Side-chain replacements in a nanobody against a VRR-NUC domain protein

The starting design was a nanobody (VHH) of 115 residues, modelled against the helices and neighbouring strand of a VRR-NUC domain-containing protein from Gemmata massiliana. All structures and outcomes here came from computer prediction, and none was measured.

Target: MGMKIPRNVADDCLRLAGIDPLEGASESEFQAQLVREAKRLGWECYHTHDSRRSEAGFPDLVLIRGPVLIVAELKVKRNKPTAAQVKWLELFAGAGARAFHWRPENWAEIVEQLRAA

Starting design: QVQLQESGGGLVQPGGSLRLSCAASGSTVSSYNMGWYRQPPGKQREWVATIHLDGPTIYADSVKGRFAISRDNAKNTVYLQMNDLKPEDTAVYYCNATRGARDSWGQGTQVTVSS

Predicted complex (target, then binder):
Amino acid sequence: MGMKIPRNVADDCLRLAGIDPLEGASESEFQAQLVREAKRLGWECYHTHDSRRSEAGFPDLVLIRGPVLIVAELKVKRNKPTAAQVKWLELFAGAGARAFHWRPENWAEIVEQLRAA
Amino acid sequence: QVQLQESGGGLVQPGGSLRLSCAASGSTVSSYNMGWYRQPPGKQREWVATIHLDGPTIYADSVKGRFAISRDNAKNTVYLQMNDLKPEDTAVYYCNATRGARDSWGQGTQVTVSS
């Protein structure tokens, strides 16, 4: 039985080796990790629970901290945003929000976006 | 609709410096979040730095303190000043402009850090 590596050291080793801990994540796993990190960094978070009851294409996440509003559409694998999703992201961007469509491979950038404010 | 053209890449020795330029046309850089990405040999493209349309800058951990992104609105150009270059900085560097779901990419400029 090998000695257990502390979690933060293991995560650092994976990043140094170029391994993304979110590789292969489902959209819900990606969302959960993103929301956990955002809350840790002081963001108020809202996510759409049932898209069938929302306007078509409304972003998956709305994040607010101080004067900064982020809206994000989350994608995994090779999925692309729909025309409705593109429209909503453009509307939010025009209104002054920081609008993104994010994938798990963007994790380093996502974390820095959440730290900056 | 924005078109991006990178320049300033080349061969440099470890510890050296380069400044990359990203000239934009068809739209103004101040309307976009502007960024630099790089693709090292045999690896996936990775994020390097972003300058937000409202001014703040952010950097990947691997380049903090060595690289600086800046914007010159009069020249419609974004820069990446790269100091204290290391062999692991060898990559094709891409400029990116993002607004909402839209991404525009340049063609890339090669940076090689080798003795």

Residues are numbered sequentially along each chain, not by an antibody scheme. In the nanobody's framework, Tyr37 hydrogen-bonded to target Glu109, and Trp47 lay against target Ala108, Glu109 and Glu112. Binder Lys64 formed a salt bridge with that Glu112, although like charges were also close: binder Asp61 to Glu112, and Lys64 to target Arg115.

In CDR2, His52 hydrogen-bonded to target Arg98 and Gln113, Asp54 paired with the same arginine, and Ile58 rested on target Glu112 and Gln113. In CDR3, Ala101 touched target Val86, and Arg102 formed a salt bridge with target Glu90. Each mutant was made from the running best, initially this design, and compared with it.

1. R102Y replaced the CDR3 arginine that leaned on target Glu90 and paired with its charge. In the model, this appeared to leave the binder no better or worse at binding the target, and it was not kept. The tyrosine found no lasting contact. The salt bridge therefore seemed to contribute little, as often happens when water competes for both charges.

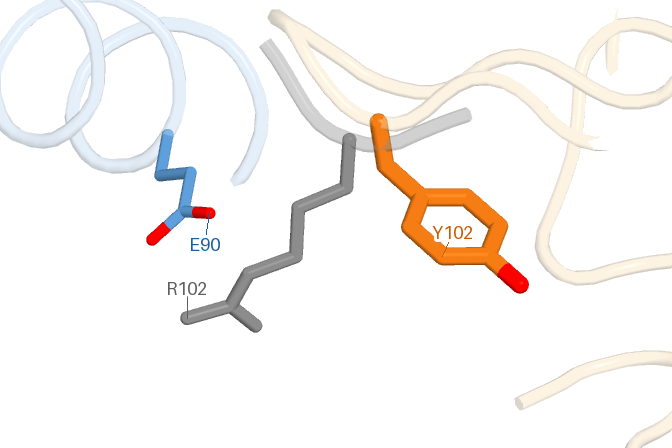
R102Y beside target Glu90, with the old side chain in gray, the new one in orange and target residues in blue. Each close-up shows one of several predicted models, with close polar atoms joined by dashes; only those that persist from model to model count as bonds in the text.

2. R99Y changed a CDR3 arginine that only grazed target Glu90, Ala93 and Gly94. The mutant was predicted to outbind the running best and took its place. Tyr99 settled against Glu90 and Ala93 and hydrogen-bonded to the backbone of Gly94. Alanine and glycine leave a helix surface open, which probably suited a flat, rigid ring better than a flexible charged chain.

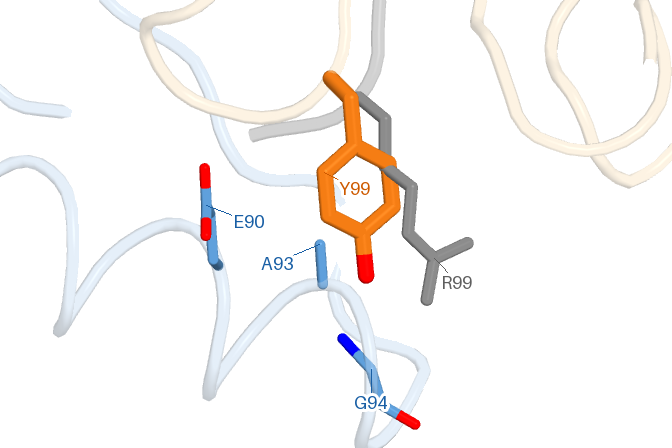
R99Y with target Glu90, Ala93 and Gly94.

3. G100S added a small polar side chain in CDR3, where glycine had lightly brushed target Leu89, Ala99, Phe100 and His101. Compared with the running best, the mutant showed a large loss of predicted affinity and was dropped. The model could not place it reliably, leaving no contacts to inspect. A hydroxyl may have been costly to bury in these largely nonpolar surroundings.

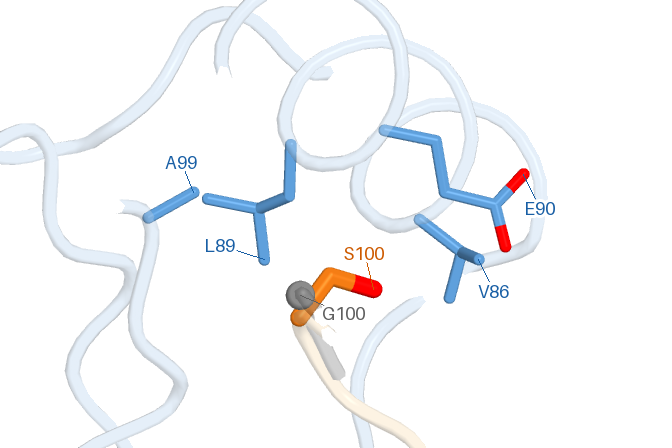
G100S with target Val86, Leu89, Glu90 and Ala99.

4. D54E/G100L lengthened the CDR2 acid that paired with target Arg98 and put leucine at the glycine near target Leu89. The modelled complex seemed much more loosely bound, and the pair was discarded. Again no dependable arrangement emerged. Leucine may have been too bulky, or the longer acid may have sat poorly against the arginine; the two effects could not be separated.

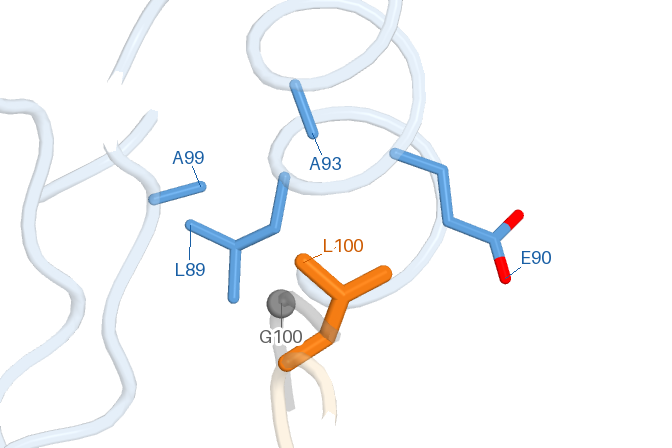
G100L with target Leu89, Glu90, Ala93 and Ala99.

5. Y59N/G100Y replaced a CDR2 tyrosine in faint contact with target Glu112, along with the same CDR3 glycine. Predicted affinity went down steeply, so neither replacement was kept. The binder's position was uncertain. A large ring could easily have crowded the target helix around Leu89, although the loss of binder Tyr59 might also have mattered.

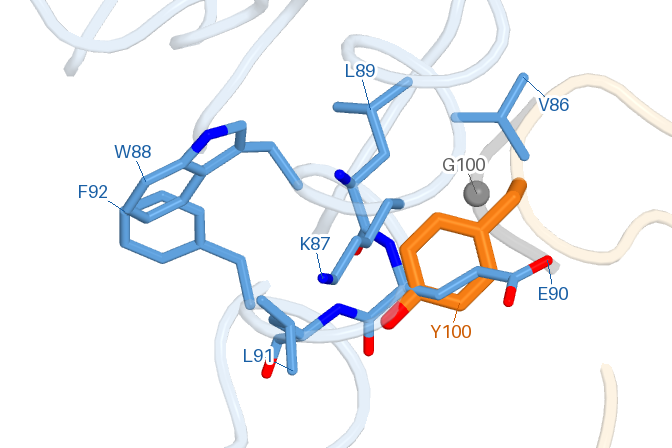
G100Y, with the mutant laid onto the earlier design's pose, beside target Val86, Lys87, Trp88, Leu89, Glu90, Leu91 and Phe92.

6. D54N/R102K neutralized the CDR2 partner of target Arg98 and exchanged the CDR3 partner of target Glu90 for lysine. In the model, this left the binder far worse at binding, and the running best stood. Asn54 lay against target Gly96 and hydrogen-bonded to the backbone of target Ala97, while Lys102 held no stable contact. Binder His52 gained contact with target Phe100, but binder Tyr99 lost its hydrogen bond to target Gly94. Since Arg102 had been dispensable in mutant 1, the lost charge on Asp54 was the likelier culprit, though it was not tested alone.

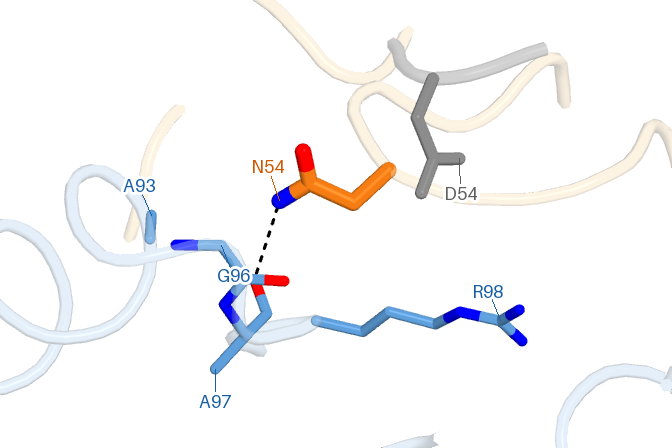
D54N with target Ala93, Gly96, Ala97 and Arg98.

7. H52E put an acid in place of the CDR2 histidine resting against target Arg98. The mutant was predicted to underperform the running best by a wide margin and was set aside. No trustworthy complex was obtained. An acid beside an arginine looked attractive, but binder Asp54 already served that arginine, and the target's Glu109 and Glu112 lay in the same region. Another negative charge may have been repelled.

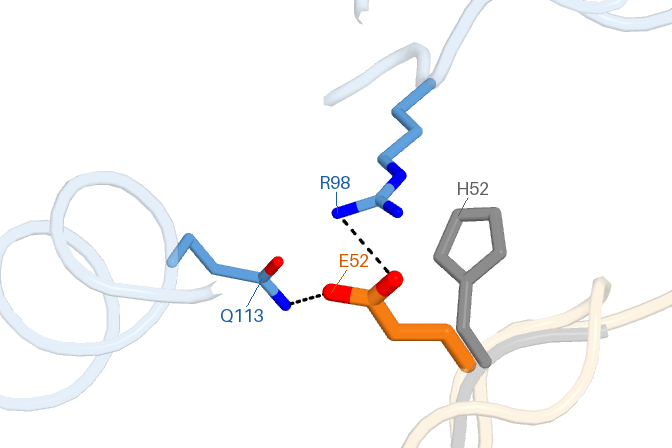
H52E with target Arg98 and Gln113.

8. P56L/G100A replaced a CDR2 proline that skimmed target Arg98 and added a methyl group at the CDR3 glycine near target Leu89. The mutant showed a gain in predicted affinity and became the running best. Leu56 reached target Ala116, and Ala100 nestled against target Leu89 and Glu90. Binder His52 also met target Phe100, while binder Ala101 drew away from target Val86 and binder Arg102 lay less closely on Glu90. Both new side chains offered nonpolar contact, so either could have supplied the gain. Alanine was at least tolerated where serine had not been, consistent with a tight, water-poor space.

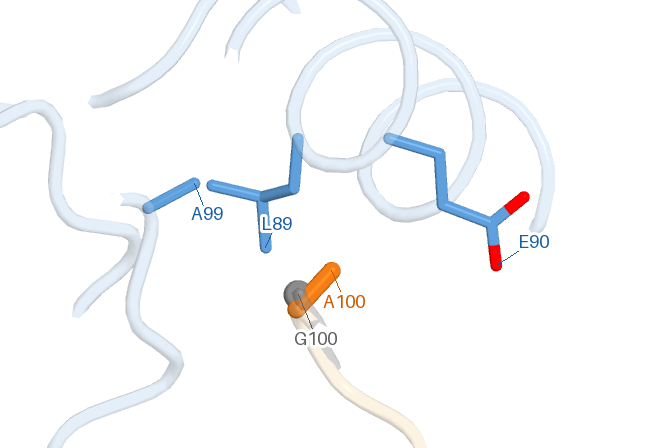
G100A with target Leu89, Glu90 and Ala99.

9. L56Y/A101E changed the CDR2 leucine on target Ala116 and a CDR3 alanine in marginal contact with target Pro81, Val86, Leu89 and His101. The predicted complex seemed far more loosely bound, and the pair was not retained. Tyr56 still touched Ala116, but Glu101 lay against target Lys80 and Pro81, and the binder shifted. Binder Thr98 gained contacts with target Ala99 and Phe100, and binder Tyr99 with target Leu89. Meanwhile binder Tyr37 lost its hydrogen bond to target Glu109, and binder His52 left Phe100. Either larger residue may have displaced the binder, and the new contacts apparently did not compensate.

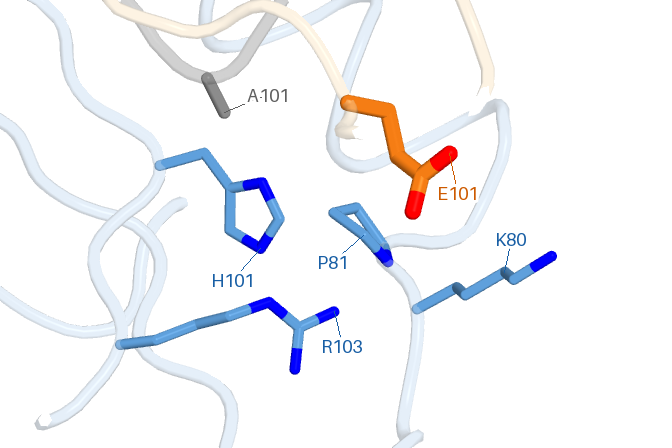
A101E, with the old binder laid onto the new pose, beside target Lys80, Pro81, His101 and Arg103.

10. I58Y enlarged the CDR2 isoleucine lying on target Glu112 and Gln113. Computed affinity fell sharply, and isoleucine stayed. Yet Tyr58 kept those contacts, reached target Ala116 and hydrogen-bonded to target Arg98, while binder Ala101 regained target Val86. The contacts did not explain the loss, a reminder that touching more of the target need not improve a design.

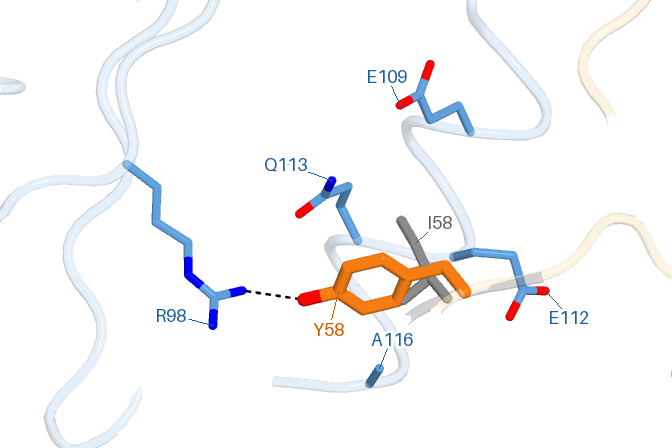
I58Y with target Arg98, Glu109, Glu112, Gln113 and Ala116.

11. A100Y replaced the CDR3 alanine fitted against target Leu89 and Glu90. The model made this binder much worse at binding the target, and it was rejected. It could not be positioned with confidence. Unlike mutant 5, this one isolated the tyrosine, strengthening the inference that the site had no room for a ring.

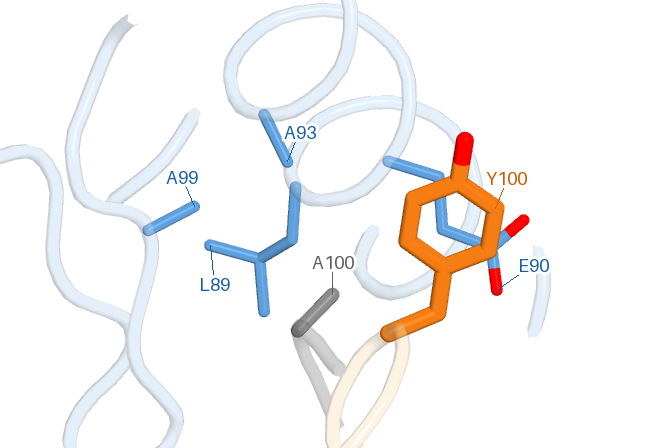
A100Y, with the mutant laid onto the earlier design's pose, beside target Leu89, Glu90, Ala93 and Ala99.

12. Y99H put a smaller, more polar ring in place of the CDR3 tyrosine covering target Glu90 and Ala93. The mutant was expected to underperform the running best, so tyrosine remained. His99 kept only a glancing contact with Glu90. Together with the original arginine, this suggested that the patch called for a broad ring able to reach Ala93.

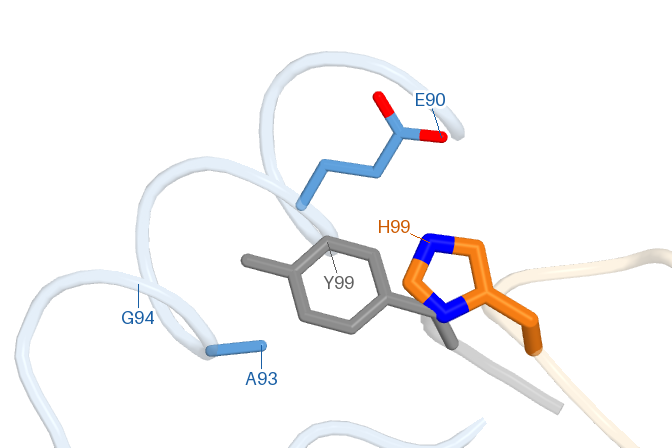
Y99H with target Glu90, Ala93 and Gly94.

13. A100R introduced a long, positive side chain at the CDR3 alanine touching target Leu89 and Glu90. Relative to the running best, the mutant showed a severe loss of predicted affinity and was abandoned. It adopted a different pose, with Arg100 against target Glu112 and a backbone hydrogen bond to target Glu109. Arginine probably could not fit the original site, despite the nearby acid.

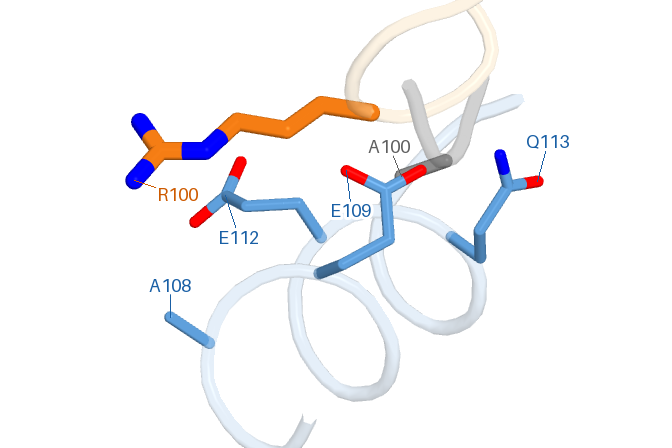
A100R, with the old binder laid onto the new pose, beside target Ala108, Glu109, Glu112 and Gln113.

14. D54N/I58F altered two CDR2 residues, the acid paired with target Arg98 and the isoleucine on target Glu112 and Gln113. The modelled complex seemed more loosely bound, and neither replacement was kept. Asn54 scarcely reached Arg98, while Phe58 retained the old contacts and added target Ala116. Binder Leu56 lost that alanine, binder Thr50 lost a hydrogen bond to target Glu109, and binder His52 left target Phe100. In exchange, binder Tyr37 pressed against Glu109 and binder Asp61 paired with target Arg115. The missing Asp54 salt bridge and crowding by the ring were both plausible causes.

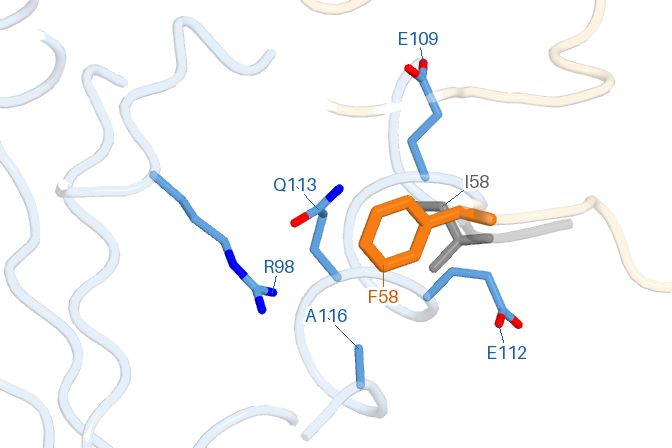
I58F with target Arg98, Glu109, Glu112, Gln113 and Ala116.

15. H52N replaced the CDR2 histidine, which by now touched target Phe100 and hydrogen-bonded to target Gln113. Predicted affinity went up, and this mutant became the running best. Asn52 preserved the hydrogen bond but gave up the Phe100 contact. No added contact accounted for the gain; perhaps a compact, neutral amide made the same bond with less crowding.

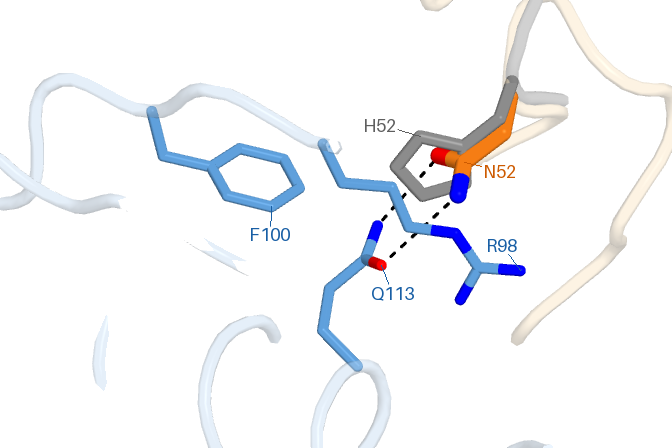
H52N with target Arg98, Phe100 and Gln113.

16. N52D turned the CDR2 amide bonded to target Gln113 into an acid of almost identical shape. In the model, this left the binder far worse at binding, and asparagine was retained. Asp52 formed a salt bridge with target Arg98 but lost the bond to Gln113, and binder Ala101 lost contact with target His101. Aspartate cannot donate a hydrogen bond as asparagine can. With glutamate also faring badly here, negative charge seemed unwelcome even when it found a partner.

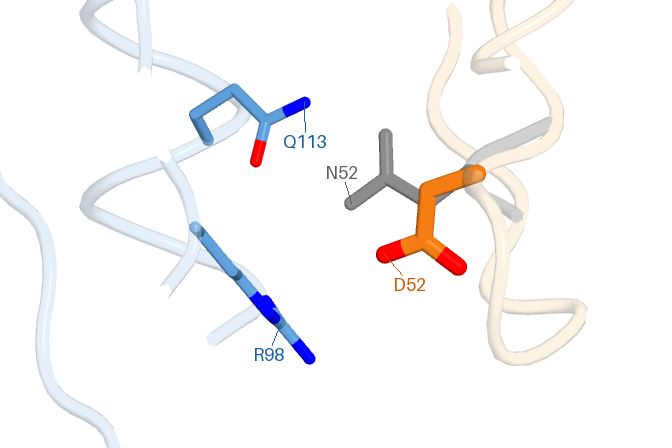
N52D with target Arg98 and Gln113.

The best design overall was mutant 15, carrying H52N/P56L/R99Y/G100A. It was predicted to bind far better than the starting design, and its interface was modelled with confidence.

Final design: QVQLQESGGGLVQPGGSLRLSCAASGSTVSSYNMGWYRQPPGKQREWVATINLDGLTIYADSVKGRFAISRDNAKNTVYLQMNDLKPEDTAVYYCNATYAARDSWGQGTQVTVSS

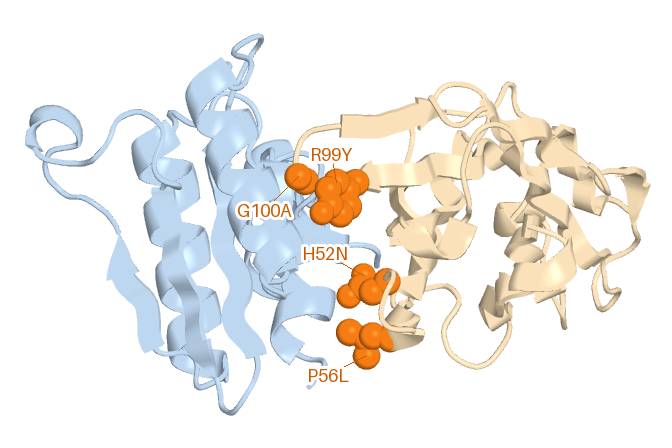
The whole final complex, with the target in pale blue, the binder in pale orange and the side chains that differ from the start as orange spheres.

In CDR3, the predictions favored tyrosine at binder position 99, lying on target Ala93, and a very small, nonpolar residue at 100, against target Leu89 and Glu90. Binder Ala101 sat against target His101, while Arg102 kept a salt bridge that had appeared optional.

In CDR2, they favored a neutral amide at 52 for target Gln113 and isoleucine at 58 over target Glu112 and Gln113. Aspartate at 54 for target Arg98 and leucine at 56 for target Ala116 also belonged to the preferred design, although neither position was varied alone. Binder Tyr37, Trp47, Thr50 and Lys64 met the target's acidic helix around Glu109 and Glu112 but were never replaced.

The predictions argued against acids at binder position 52, rings at 58, and polar or bulky side chains at 100. Overall, they favored a close fit of modest side chains, with a broad ring where the target's helix lay open, over extra bulk or extra charge.